User: Which surface does this binder cover on the biotin carboxyl carrier protein of Rhizobium acetyl-CoA carboxylase?

Target: MTADIGQVAGAAVEVNEKAGMVTAPVFGVLHASPAPGDPPFVAVGDDVIEGQTLFIIEAMKVFNKIAAPHAGKITRLTDVNGSEVEVGDMLAEIA

Starting binder: SSSRRRRRQRRALRREERRQRRLLAEMAGMSVEDKVRYMRGEAERAGFSPEQARSAERLLDSYLEQAKGMSPEEREQHFEEQLEMFVIMLDRAQ

Predicted structure:
């Protein structure tokens, strides 16, 4: 595994196992819940399973589900709900 | 406990998958317009809040607009993808 895809380049090559990084696969507006006012899909400290919805990214009026790539605990979560994200932006860390 | 939480989460995912399969079957063969009408009925029965209804309408409008430029095969694949998002909204409303 290239463990540092979601990390700042260079340093992470020497660090072996780290929490899984979930990054934005497309440019768009990040939604932390299915509608304004709804509880967020997940929060830091939550246990998640593979396939569990973490975010939705709205790109060019297309909605894209961002699902957990594996089970684990959410250790970090972006706080940019309602804002644009770019390809590669960190959205979540799952340990 | 995390074990109980994981079991609840798996049940929720299976429920979403079953609902999507059921809705796909129910709307098989419908026009794009009839599919949208059907989904609006589902949202109405689900008791969406005003914010949930607005989000659902944005999804449905997106589907209608994008379908205009698609082949029949592309429309069906696109519908399945957008239906997945709609099911997420339905499950959160209940």
């Amino acid at each position: 595994m290239t463990a540092d895809i979601g990390q700042v380049a260079g340093a992470a090559v020497e660090v072996n196992e780290k929490a899984g990084m979930v990054t934005a696969p497309v440019f768009g507006v990040l939604h932390a819940s299915p509608a304004p006012g709804d509880p967020p899909f997940v929060a830091v400290g939550d246990d998640v399973i593979e396939g569990q919805t973490l975010f939705i990214i709205e790109a060019m009026k297309v909605f894209n589900k961002i699902a957990a790539p594996h089970a684990g605990k959410i250790t970090r979560l972006t706080d940019v709900n309602g804002s644009e994200v770019e390809v590669g932006d960190m959205l979540a860390e799952i340990a | 406990s995390s074990s109980r939480r994981r079991r609840r989460q798996r049940r929720a995912l299976r429920r979403e998958e079953r609902r999507q399969r059921r809705l796909l079957a129910e709307m098989a063969g419908m026009s794009v317009e009839d599919k949208v009408r059907y989904m609006r009925g589902e949202a109405e029965r689900a008791g969406f809040s005003p914010e949930q209804a607005r989000s659902a309408e944005r999804l449905l409008d997106s589907y209608l607009e994008q379908a205009k430029g698609m082949s029949p095969e592309e429309r069906e694949q696109h519908f399945e993808e957008q239906l997945e998002m709609f099911v997420i909204m339905l499950d959160r409303a209940q």

Advisor: It covers strands and loops, including the target's Pro34 to Phe41, Asp47 to Gln52 and Glu58 to Lys65, using its first, third and fourth helices. All structures and binding changes here are computed, not measured. Each round mutates the template, the best binder so far.

User: Does arginine 92 to proline strengthen binding?

Advisor: No, predicted binding weakens. In the fourth helix, Arg92 touches the target's Pro34 and hydrogen-bonds to the Pro39 backbone. Proline cannot donate that bond and may distort the helix; the variant has no reliable placement.

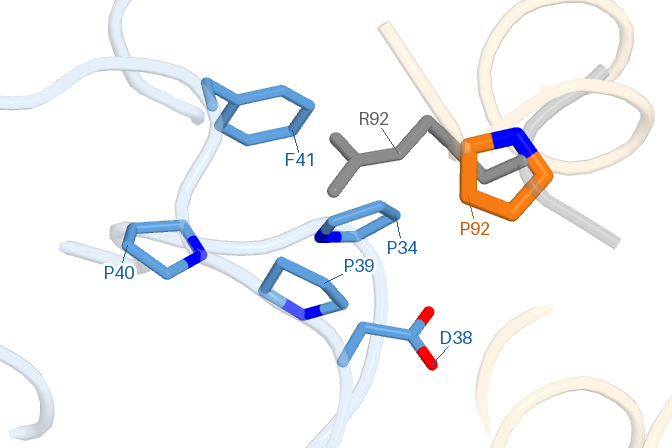
Arginine 92 to proline near target Pro34 and Pro39, with the old side chain gray, the new orange and target residues blue. Each close-up shows one of several predicted models, with close polar atoms joined by dashes; a bond that most other predictions lack is treated as absent in the text.

User: Good or bad for binding: leucine 13 to glutamate?

Advisor: Very bad, the model predicts. Leu13, in the first helix, rests against the target's Ile49 and Gly51. With glutamate the docking becomes uncertain, probably because a charge suits this nonpolar contact poorly.

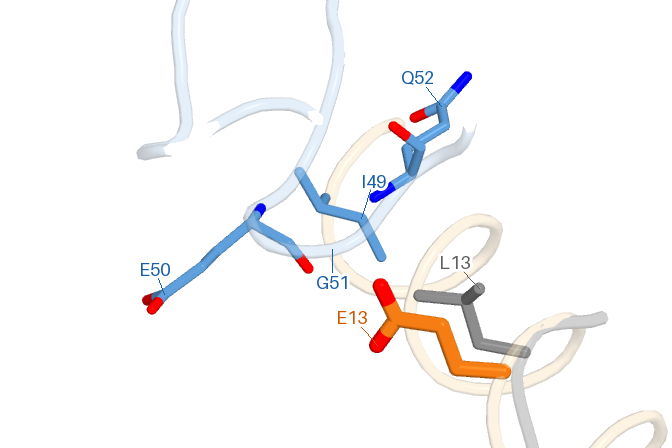
Leucine 13 to glutamate, overlaid on the earlier pose, near target Ile49 and Gly51.

User: Is binding gained or reduced with arginine 10 to glutamate?

Advisor: Neither; it is predicted to stay similar. Both side chains lean on the target's Ile49, so charge seems unimportant here.

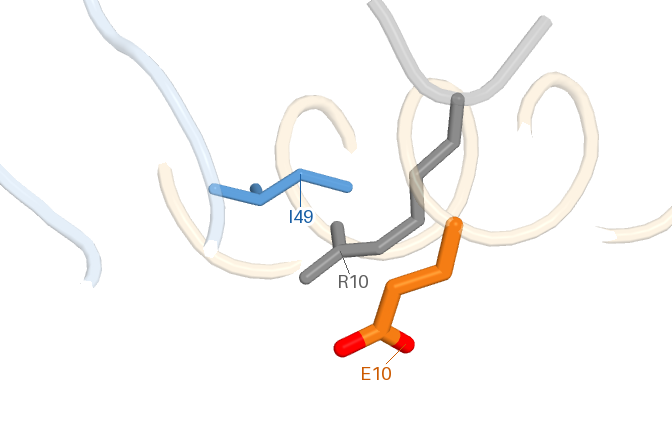
Arginine 10 to glutamate beside target Ile49.

User: Would you expect arginine 58 to methionine to destabilise the complex?

Advisor: Yes, it is likely destabilised. Arg58, in the third helix, forms a salt bridge with the target's Glu58. Methionine offers that carboxylate no polar partner, which may explain why no clear binding arrangement emerges.

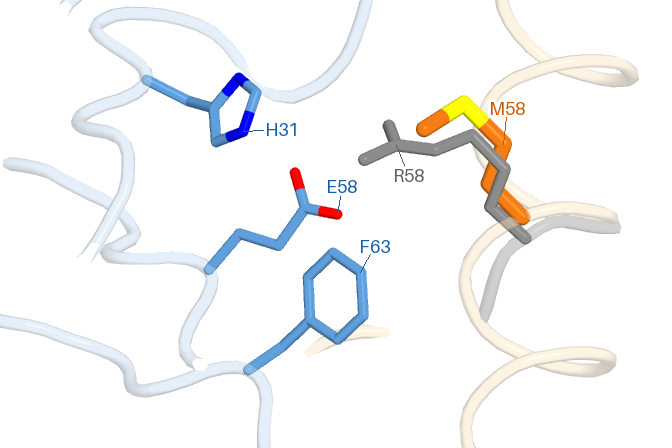
Arginine 58 to methionine near target Glu58 and Phe63.

User: Would glutamine 9 to methionine be a gain or a loss?

Advisor: Neither, by prediction. Methionine keeps glutamine's contact with the target's Ile49 and Gln52 but drops its hydrogen bond to the Asp47 backbone, which appears dispensable.

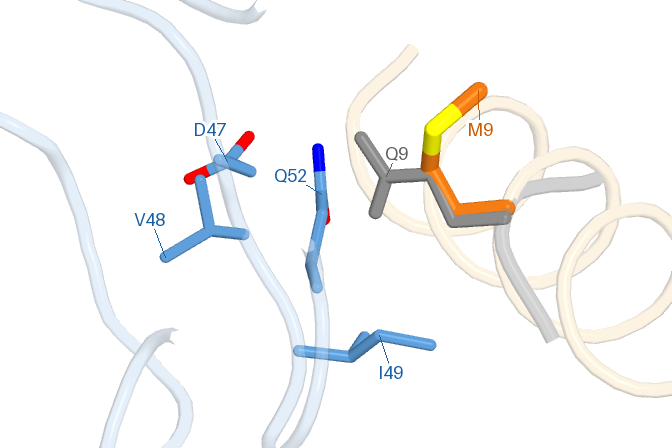
Glutamine 9 to methionine near target Asp47, Ile49 and Gln52.

User: Does arginine 58 to tyrosine strengthen binding?

Advisor: No, modelled binding stays about the same. Tyrosine replaces the salt bridge with a hydrogen bond to the target's Glu58, and lies against that residue and Phe63. Unlike methionine, it keeps a polar link, which may be what matters.

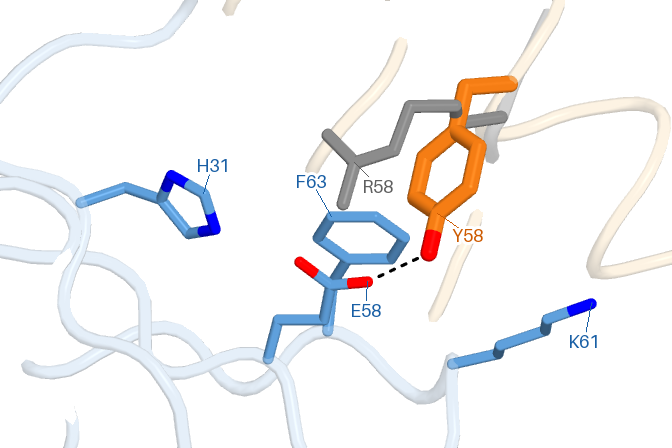
Arginine 58 to tyrosine near target Glu58 and Phe63.

User: Good or bad: arginine 6 to glutamate?

Advisor: Neither, in the prediction. Glutamate touches the target's Ile49 as arginine does, suggesting the first helix tolerates either charge here too.

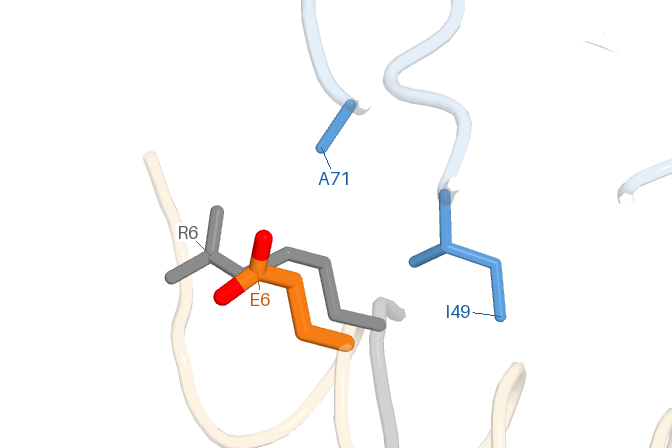
Arginine 6 to glutamate beside target Ile49.

User: Is binding gained or reduced with arginine 92 to tyrosine?

Advisor: Gained, by a large predicted margin. Tyrosine retains the target's Pro34 contact and Pro39 backbone bond, adds packing against Asp38, Pro39 and Phe41, and hydrogen-bonds to the Pro40 and Phe41 backbone. The binder's Ser55 also gains a bond to the Pro34 backbone. A ring tipped with a hydroxyl plausibly suits this proline-rich loop, meeting both its nonpolar surfaces and its exposed backbone. Tyr92 joins the template.

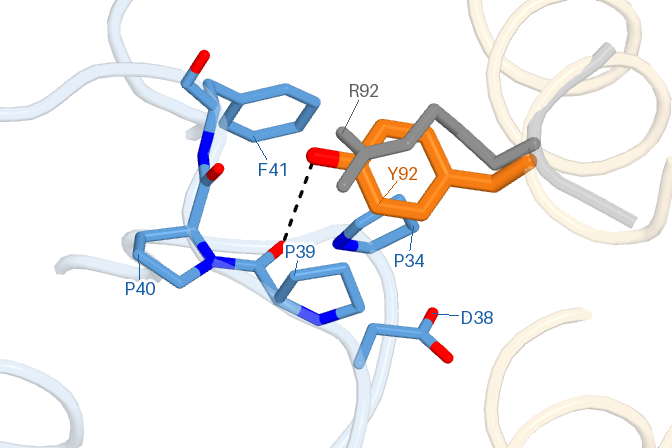
Arginine 92 to tyrosine near target Pro34, Asp38, Pro39, Pro40 and Phe41.

User: Would you expect glutamate 81 to glutamine to destabilise the complex?

Advisor: No, stability likely stays the same. Glu81, in the fourth helix, has no consistent target contact. Glutamine's amide bonds to the target's Phe63 backbone, without evident benefit.

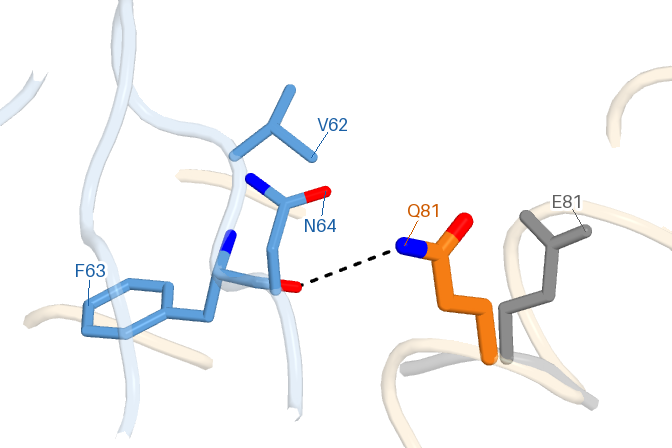
Glutamate 81 to glutamine near target Phe63.

User: On this template, would arginine 58 to tyrosine be a gain or a loss?

Advisor: Neither, the model again predicts. Arginine now also touches the target's Phe63; tyrosine keeps that contact, packing against and hydrogen-bonding to Glu58. Elsewhere, the binder's Gln9 gains a bond to target Gln52, while its Glu51 leaves Pro36 and its Ser55 and Ser62 lose their bonds to the target backbone. Arg58 stays.

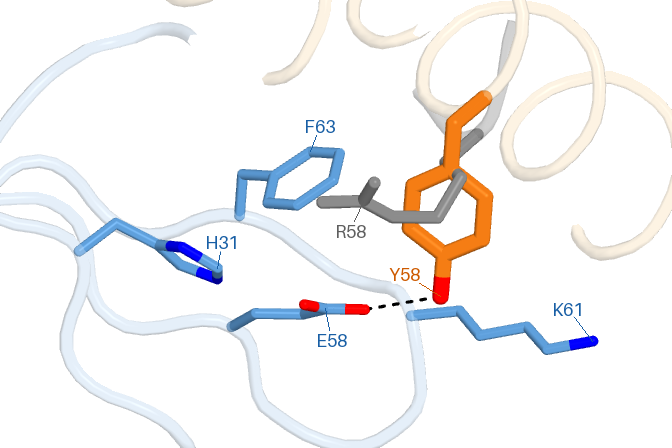
Arginine 58 to tyrosine near target Glu58, Lys61 and Phe63.

User: Does arginine 6 to alanine strengthen binding?

Advisor: No, computed binding holds roughly level. Alanine only grazes the target's Ile49, so the longer side chain's packing apparently contributes little.

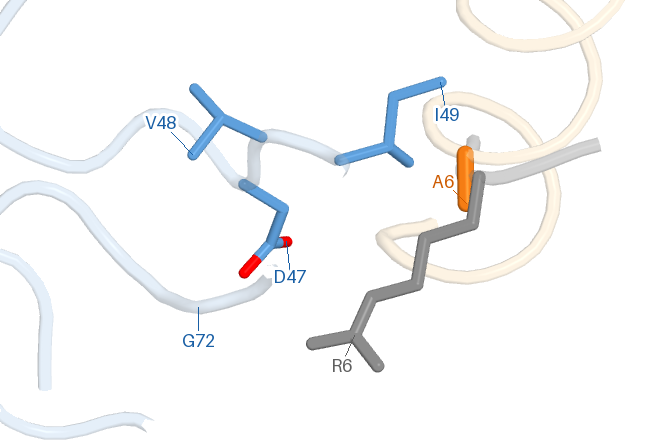
Arginine 6 to alanine near target Ile49.

User: Good or bad: glutamine 52 to histidine?

Advisor: Bad, with a large predicted loss. The binder's Gln52, in the third helix, sits against the target's Ala35 and Asp38 and hydrogen-bonds to Asp38. Histidine keeps the packing but loses the bond, perhaps because its rigid ring cannot align like the flexible amide.

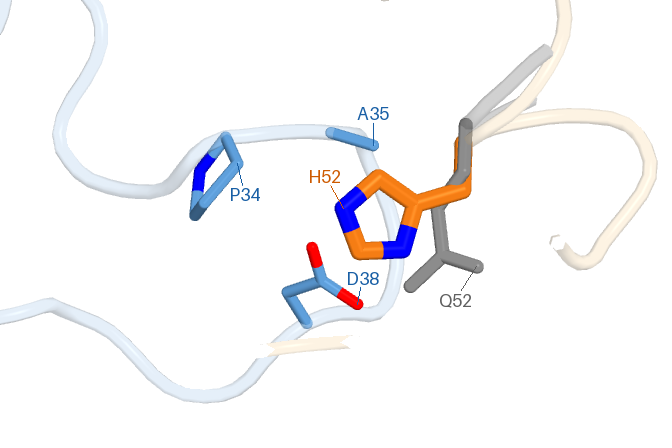
Glutamine 52 to histidine near target Ala35 and Asp38.

User: Is binding gained or reduced with glutamate 65 to aspartate?

Advisor: Neither; the prediction hardly moves. Both acids form a salt bridge from the third helix to the target's Lys61, whose flexibility probably accommodates the shorter one.

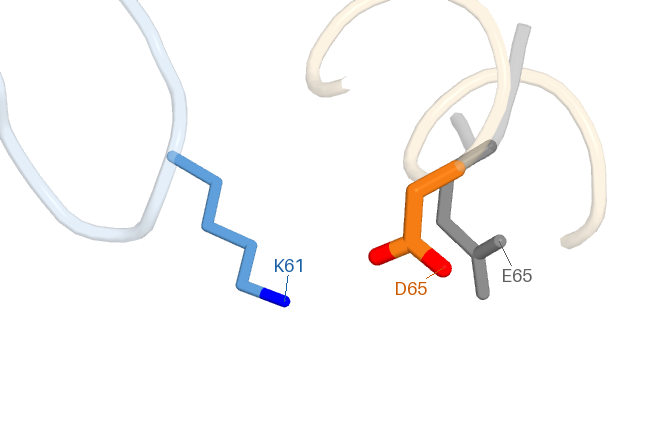
Glutamate 65 to aspartate beside target Lys61.

User: Would you expect serine 62 to asparagine to destabilise the complex?

Advisor: No, it is likely stabilised. Both residues, in the third helix, touch the target's Lys61 and hydrogen-bond to its backbone, so the contacts don't explain the gain. Asn62 enters the template.

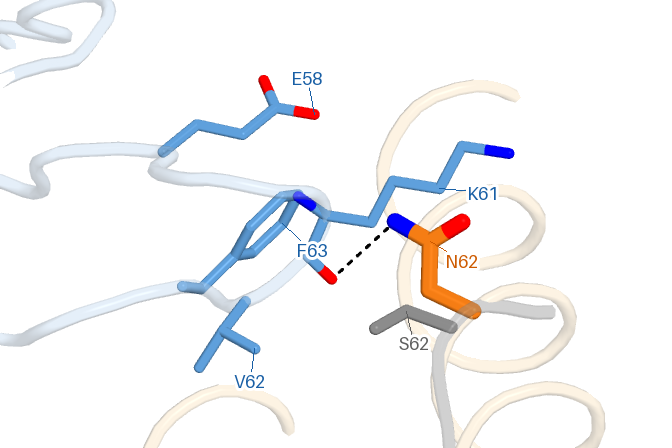
Serine 62 to asparagine near target Lys61.

User: Would methionine 85 to valine be a gain or a loss?

Advisor: A predicted gain. In the fourth helix, valine keeps methionine's contacts with the target's Ile56 and Phe63 but no longer reaches Lys65. The binder's Arg58 gains packing against target Glu58 and Phe63, and its Glu65 against Lys61, though Tyr92 loses the Pro40 bond. A smaller hydrophobic residue may let the neighbouring helix settle closer. Val85 is carried forward.

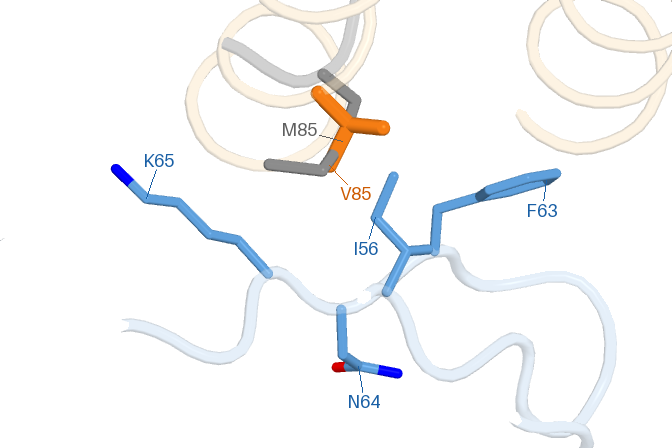
Methionine 85 to valine near target Ile56, Phe63 and Lys65.

User: Does glutamine 52 to asparagine strengthen binding?

Advisor: No, predicted binding gets weaker. Asparagine still touches the target's Ala35 and hydrogen-bonds to Asp38, but no longer packs against Asp38. The binder's Ser55 and Glu65 lose packing against target Ala35 and Lys61 respectively, while Tyr92 regains its Pro40 bond. Together with histidine, this suggests that both reach and bonding matter.

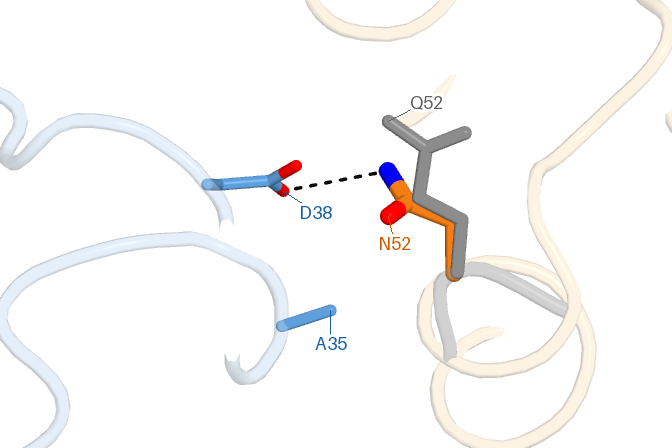
Glutamine 52 to asparagine near target Ala35 and Asp38.

User: Which design comes out best?

Advisor: The one with Asn62, Val85 and Tyr92, predicted to bind far better than the start, with a confidently modelled interface.

Final binder: SSSRRRRRQRRALRREERRQRRLLAEMAGMSVEDKVRYMRGEAERAGFSPEQARSAERLLDNYLEQAKGMSPEEREQHFEEQLEVFVIMLDYAQ

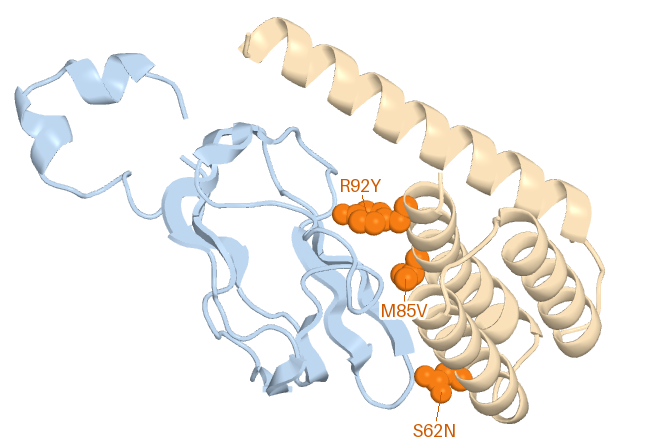
The final complex, with the target pale blue, the binder pale orange and the changed side chains as orange spheres.

User: What does this target want from a binder?

Advisor: The predictions favor tyrosine at binder position 92, against the target's loop from Pro34 to Phe41, and glutamine at 52, both touching and bonding to Asp38. They favor a compact hydrophobic valine at 85 over the target's Ile56 and Phe63, leucine at 13 against Ile49, and asparagine at 62 beside Lys61. Position 58 appears to need a hydrogen-bond donor for the target's Glu58, with arginine or tyrosine serving.

Binder positions 6, 9, 10, 65 and 81 tolerate the mutations tried. The predictions argue against proline at 92, glutamate at 13, methionine at 58, and histidine or asparagine at 52.